Researcher: Our nanobody covers a patch of helices and neighbouring loops on a thioredoxin-dependent peroxiredoxin from Chloroflexota.

The target sequence is: MTAPQPGERAPDFALPSTGGLVRLSEALARGPVVLTFYQEDGTPACRSQLAAFRDDYDVVRELGASVLAVSVDPLAAHQAFAEQLRPPFPLLADEGGAVARAYGVYDPEQRRARRAVFVIDRDGTVRLSIPWYNPASADQYEQVFRSLGVAPEG

The starting nanobody, numbered sequentially rather than by an antibody scheme, is: EVQLVESGGGLVQAGDSLRLSCTASGRTSSIIYAAWFRQAPGKEREFVSVIDWKYGGTDYADSVRGRFSISADSAKNTVYLQMNSLKPEDTAVYYCAVNTPSRHFFVFGTEGYDHWGQGTQVTVSS

Backbone model:
Amino acid sequence: MTAPQPGERAPDFALPSTGGLVRLSEALARGPVVLTFYQEDGTPACRSQLAAFRDDYDVVRELGASVLAVSVDPLAAHQAFAEQLRPPFPLLADEGGAVARAYGVYDPEQRRARRAVFVIDRDGTVRLSIPWYNPASADQYEQVFRSLGVAPEG
Amino acid sequence: EVQLVESGGGLVQAGDSLRLSCTASGRTSSIIYAAWFRQAPGKEREFVSVIDWKYGGTDYADSVRGRFSISADSAKNTVYLQMNSLKPEDTAVYYCAVNTPSRHFFVFGTEGYDHWGQGTQVTVSS
Repeated sequence: MTAPQPGERAPDFALPSTGGLVRLSEALARGPVVLTFYQEDGTPACRSQLAAFRDDYDVVRELGASVLAVSVDPLAAHQAFAEQLRPPFPLLADEGGAVARAYGVYDPEQRRARRAVFVIDRDGTVRLSIPWYNPASADQYEQVFRSLGVAPEG
Repeated sequence: EVQLVESGGGLVQAGDSLRLSCTASGRTSSIIYAAWFRQAPGKEREFVSVIDWKYGGTDYADSVRGRFSISADSAKNTVYLQMNSLKPEDTAVYYCAVNTPSRHFFVFGTEGYDHWGQGTQVTVSS
């Protein structure tokens, strides 16, 4: 499967999470979603990737959006990681990697998701697709917020 | 202010082991991550390993995973890099770096590390 591109439909899913069962289509009814895939609970790399969205979550909410973070780790590992990270958004357990595969971001060699970010509109259409997300890139990080509706006419 | 001093570099043979140390002084209570980077001649500085100062979680560059081990001794304000099965490709100046709280930080990139040591040379001969 290949990553959905801007203008294509985002695959729907339902996953258990630190905030209960999450269905993408139900989250989208409340606003655009920043869907981010990460490799593994508990590592400094994944903690720092998600901490960026945690620390700017007020801006995400001001833009009318929410964040869903997905990895293949089981829910118990997500709950332990959430105690350390304290994210204002749920960590979704994609055990077996079915959602990562549907989004074209599953790494079969490592048996985990790649780092990725998608911005999905309320109607389920992908607005931004970064299937090889580099959390060290300020440009990619800023692109997420630009896609959430920063007015281009200054 | 945090100051960092690396030590333990040297000339070794391929297959040997070497242990680097980095001792932090000053306002060390604000450190979140401690990392090792390296720079070979003519190349950009690259990530080697990082440790979470509080929770002990670690990450490694793929090129060193399974051979290198990072650890910390908080009582001594010291981070270590144990380097086993050294290869000529590991030849570089090794830098210790630390992060204090900032936005847009990712542990593999150099830009989020606030304080750096002056480096210690590791040379691995065939």

Modeller: Every structure and binding effect here comes from computation, not experiment. Each trial changes the template, meaning the best binder so far.

Researcher: If the template acquires Y33->H and D59->T, which way does binding move?

Modeller: Sharply downward, the prediction says. Y33 in CDR1 rests against target P44, and D59 in CDR2 hydrogen-bonds to the backbone of target A45. The variant has no reliable pose, so its contacts are unknown. Aromatic rings pack well on proline, and a smaller, more polar ring may do so less well. The template stays.

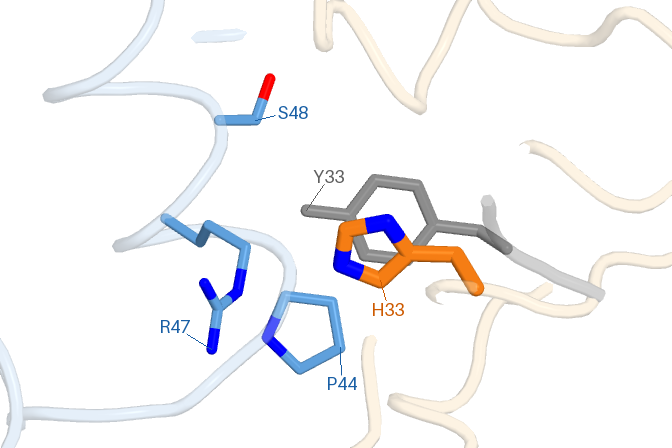
Y33->H beside target P44, R47 and S48, with the old side chain gray, the new one orange and target residues blue. Dashes in these pictures mark polar contacts in a single prediction; the text follows the consensus of the predictions, so the two can differ.

Researcher: How does binding shift, if at all, with D59->Y and F108->I?

Modeller: It is predicted to shift far downward, with no dependable pose. Both original residues meet target A45, D59 by its hydrogen bond and F108 in CDR3 by packing. Losing either the carboxylate or the flat ring could loosen that hold.

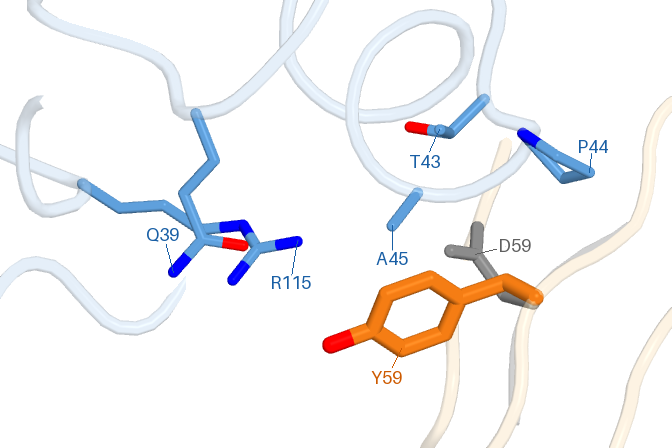
D59->Y, laid onto the template's pose, near target T43, P44 and A45.

Researcher: Is the variant with Y55->F and N99->Q affinity-enhancing, affinity-reducing or neutral?

Modeller: Affinity-enhancing, as modelled, and it becomes the template. F55 in CDR2 lies against target R47 and Q84 just as tyrosine does, so the hydroxyl seems dispensable. Position 99 in CDR3 has no steady target contact before or after.

Elsewhere, Y33 gains packing on target S48 and D59 on target A45. H104 trades target Y141 for A51, and R103 loses its hydrogen bond to the backbone of target D55. The benefit may come from this resettling, but neither change can take the credit alone.

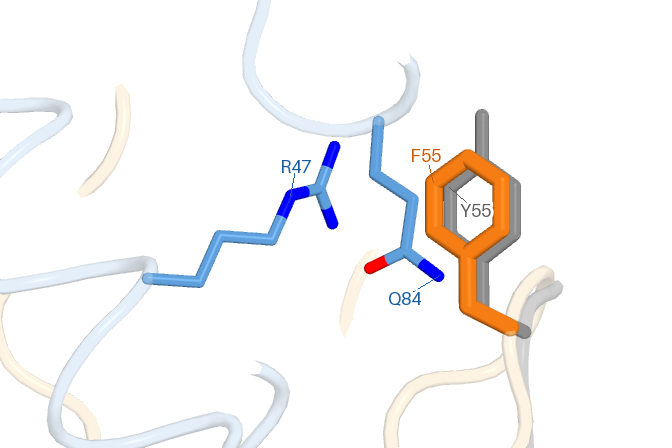
Y55->F beside target R47 and Q84.

Researcher: Compared with this template, do Y33->Q and D52->W improve binding?

Modeller: No, predicted binding declines steeply, and the variant cannot be placed with confidence. Y33 loses the ring that lies on target P44 and S48. D52 in CDR2 forms a salt bridge with target R47, which a bulky, uncharged tryptophan cannot reproduce.

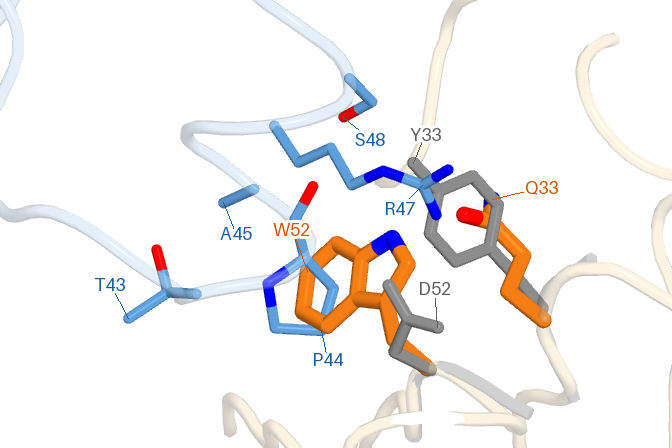
D52->W and Y33->Q, laid onto the template's pose, near target P44, R47 and S48.

Researcher: Would swapping the template for the variant with R103->Y and F106->M improve our hit?

Modeller: No, it is a large predicted setback, leaving the pose uncertain. In CDR3, R103 leans on target D55 and pairs with D56, while F106 nestles among target A45, Q49, R115, P135 and A136. Tyrosine lacks the positive charge and methionine the rigid ring, and either loss could matter.

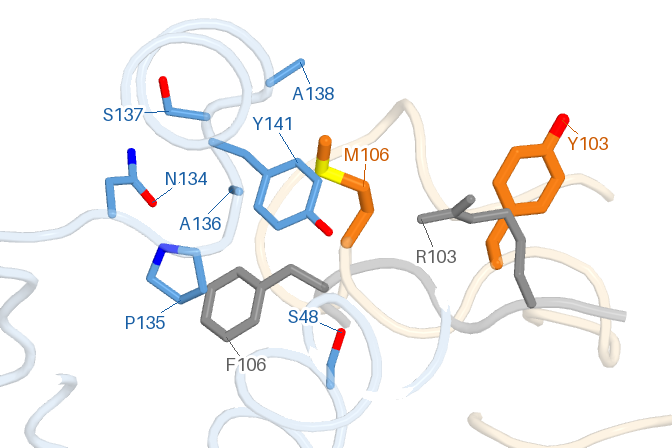
F106->M and R103->Y near target P135, A136 and Y141.

Researcher: Which direction does binding take with Y33->L and R103->S?

Modeller: Far downward, by computation, with no trustworthy pose. Leucine stays hydrophobic but offers target P44 no aromatic face, and serine cannot form the salt bridge to target D56. The trial does not separate those possible costs.

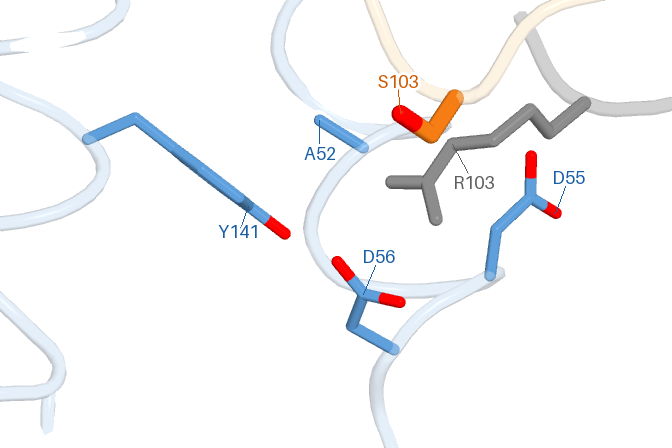
R103->S near target A52, D55, D56 and Y141.

Researcher: How does binding shift with V50->I and V107->D?

Modeller: It shifts strongly downward in the prediction, and the pose is unresolved. V50 in CDR2 touches target P44. V107 in CDR3 covers target P44 and A45 and hydrogen-bonds through its backbone to target S48. Burying aspartate's charge against proline and alanine is probably costly, though isoleucine may also crowd the site.

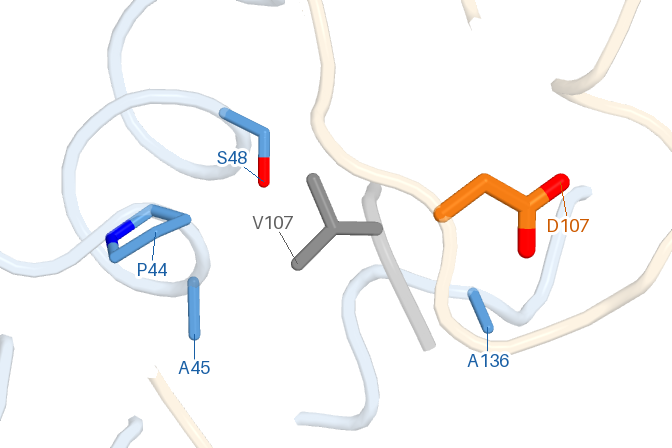
V107->D, laid onto the template's pose, near target P44, A45 and S48.

Researcher: How would you classify V107->I with G109->S?

Modeller: Strongly affinity-reducing, as computed, with no convincing placement. G109 in CDR3 only grazes target A136, and V107 already sits against target P44 and A45. Both changes add bulk where room may be scarce, and serine may also restrict a backbone shape that glycine allows.

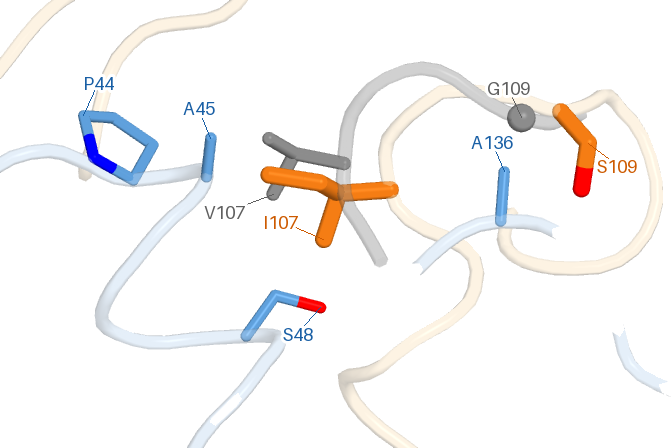
V107->I and G109->S near target P44, A45, S48 and A136.

Researcher: Does the version with I32->T and V107->I bind better than the template?

Modeller: No, modelled binding falls a long way, again without a reliable pose. I32 in CDR1 merely brushes target R47. Seeing V107->I in both trials suggests a tight fit against target P44 and A45, but that change never appears alone.

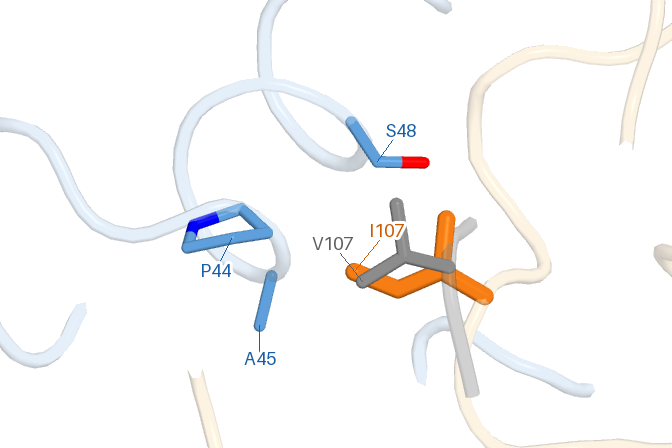
V107->I beside target P44, A45 and S48.

Researcher: Would adopting F55->Y and D59->T improve our hit?

Modeller: No, a major setback is predicted, and the new contacts cannot be read. Tyrosine at 55 is compatible with the starting interface, so suspicion leans toward D59->T. Neutral threonine may be a poor substitute for the carboxylate at the backbone of target A45.

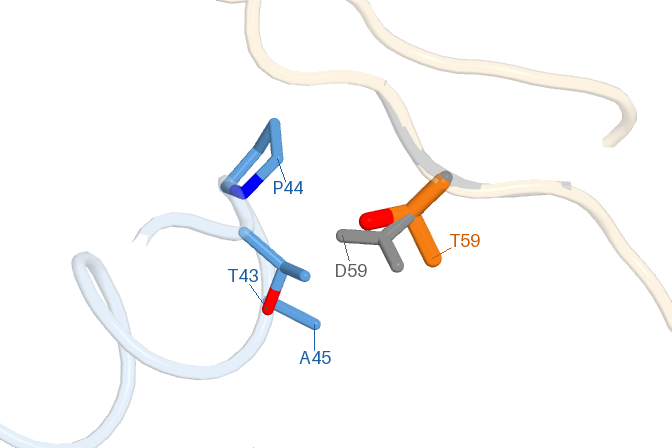
D59->T, laid onto the template's pose, beside target T43, P44 and A45.

Researcher: If the template acquires G57->D and F106->Y, where does binding go?

Modeller: Steeply downward, in the model, with no settled pose. G57 in CDR2 skims target G42 and P44, where aspartate may not fit. Tyrosine at 106 adds a hydroxyl that could lack a partner near target P135 and A136.

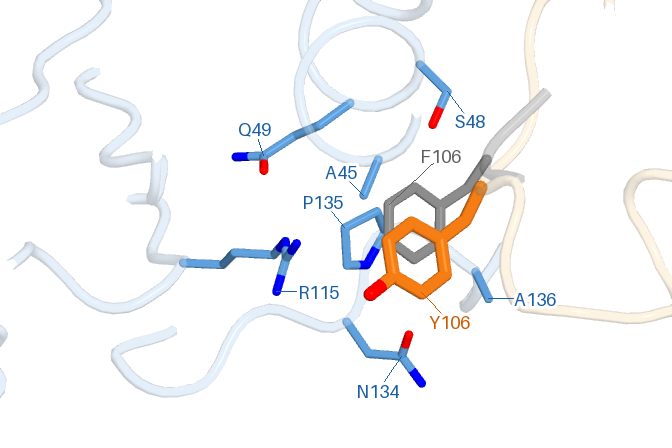
F106->Y among target A45, Q49, R115, P135 and A136.

Researcher: What shift, if any, comes with D52->Y and F55->W?

Modeller: A large downward one is expected, and no pose is convincing. Both original residues engage target R47, D52 by charge and F55 by packing. The changes remove that charge pairing and may also crowd the arginine with bulky rings.

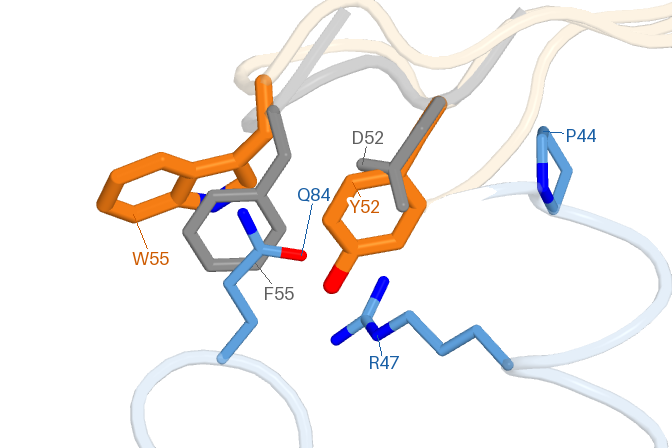
D52->Y and F55->W, laid onto the template's pose, near target P44, R47 and Q84.

Researcher: Is Y33->N with G57->D enhancing, reducing or neutral?

Modeller: Heavily affinity-reducing, by prediction, with the binder's placement uncertain. Small, polar asparagine probably cannot cover target P44 and S48 as tyrosine does, and aspartate at 57 would bring a charge near the same proline.

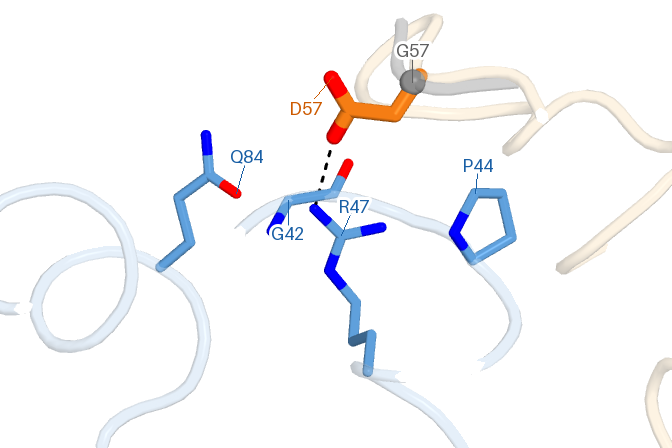
G57->D near target G42, P44, R47 and Q84.

Researcher: Against the template, do P101->R and F106->W improve binding?

Modeller: Yes, predicted binding improves, and both changes carry forward. W106 keeps the packing on target A45, R115, P135 and A136, though not Q49. D59 stops packing on target A45 but keeps its hydrogen bond. Position 101 in CDR3 makes no lasting target contact either way. The broader ring may fill its site better, or replacing proline may relax the loop. The contacts alone do not explain the gain.

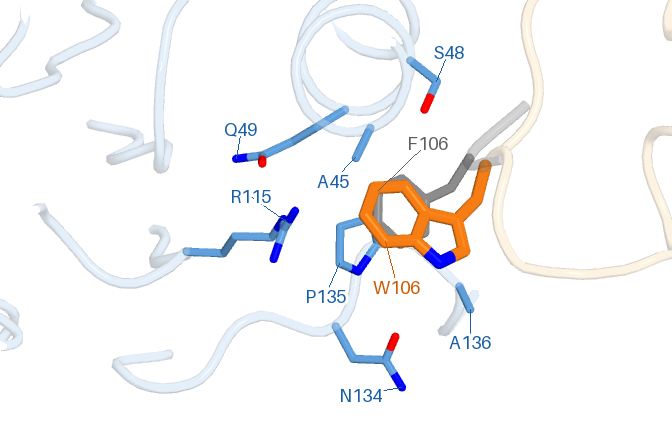
F106->W among target A45, Q49, R115, P135 and A136.

Researcher: Would swapping this template for the variant with D59->L and R103->P improve our hit?

Modeller: No, it is a severe computed setback, with no dependable pose. Leucine's side chain cannot hydrogen-bond to target A45, and proline cannot pair with target D56 and may distort CDR3. The template stays.

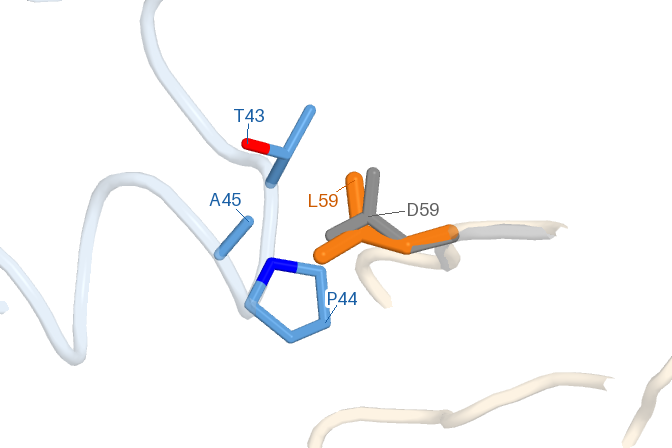
D59->L, laid onto the template's pose, beside target T43, P44 and A45.

Researcher: Which design is best overall?

Modeller: The one carrying Y55->F, N99->Q, P101->R and F106->W. It is predicted to bind far better than the start, with moderate confidence in its interface.

Its sequence is: EVQLVESGGGLVQAGDSLRLSCTASGRTSSIIYAAWFRQAPGKEREFVSVIDWKFGGTDYADSVRGRFSISADSAKNTVYLQMNSLKPEDTAVYYCAVQTRSRHFWVFGTEGYDHWGQGTQVTVSS

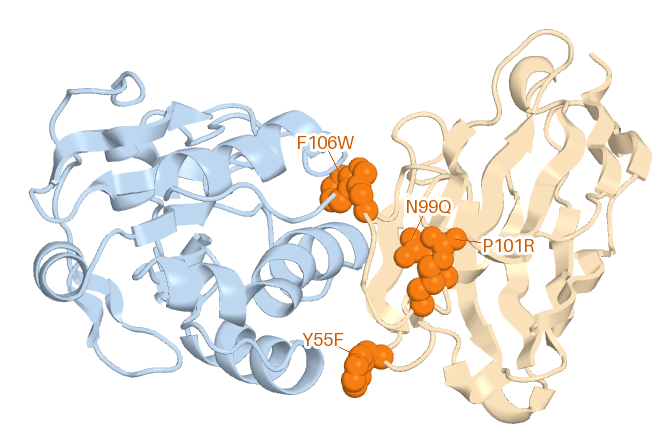
The whole final complex, with the target pale blue, the binder pale orange and side chains that differ from the start as orange spheres.

Researcher: What does this target want from a binder?

Modeller: The predictions favor a snug, largely hydrophobic cover over target P44 and A45, built from binder Y33, V50, V107 and F108. They favor aromatic rings on either side, with F55 against target R47 and Q84, and W106 against target A45, R115, P135 and A136.

Polar contacts complete the site. D52 pairs with target R47, R103 pairs with target D56, and D59 hydrogen-bonds to the backbone of target A45. In the final model, H104 also touches target A51 and hydrogen-bonds to target R54 and D55.

Because the changes come in pairs, lessons about single positions are inferences. With that limit, the predictions argue against giving up tyrosine at binder position 33, removing the charges at 52, 59 or 103, and adding bulk or charge at 57 or 107.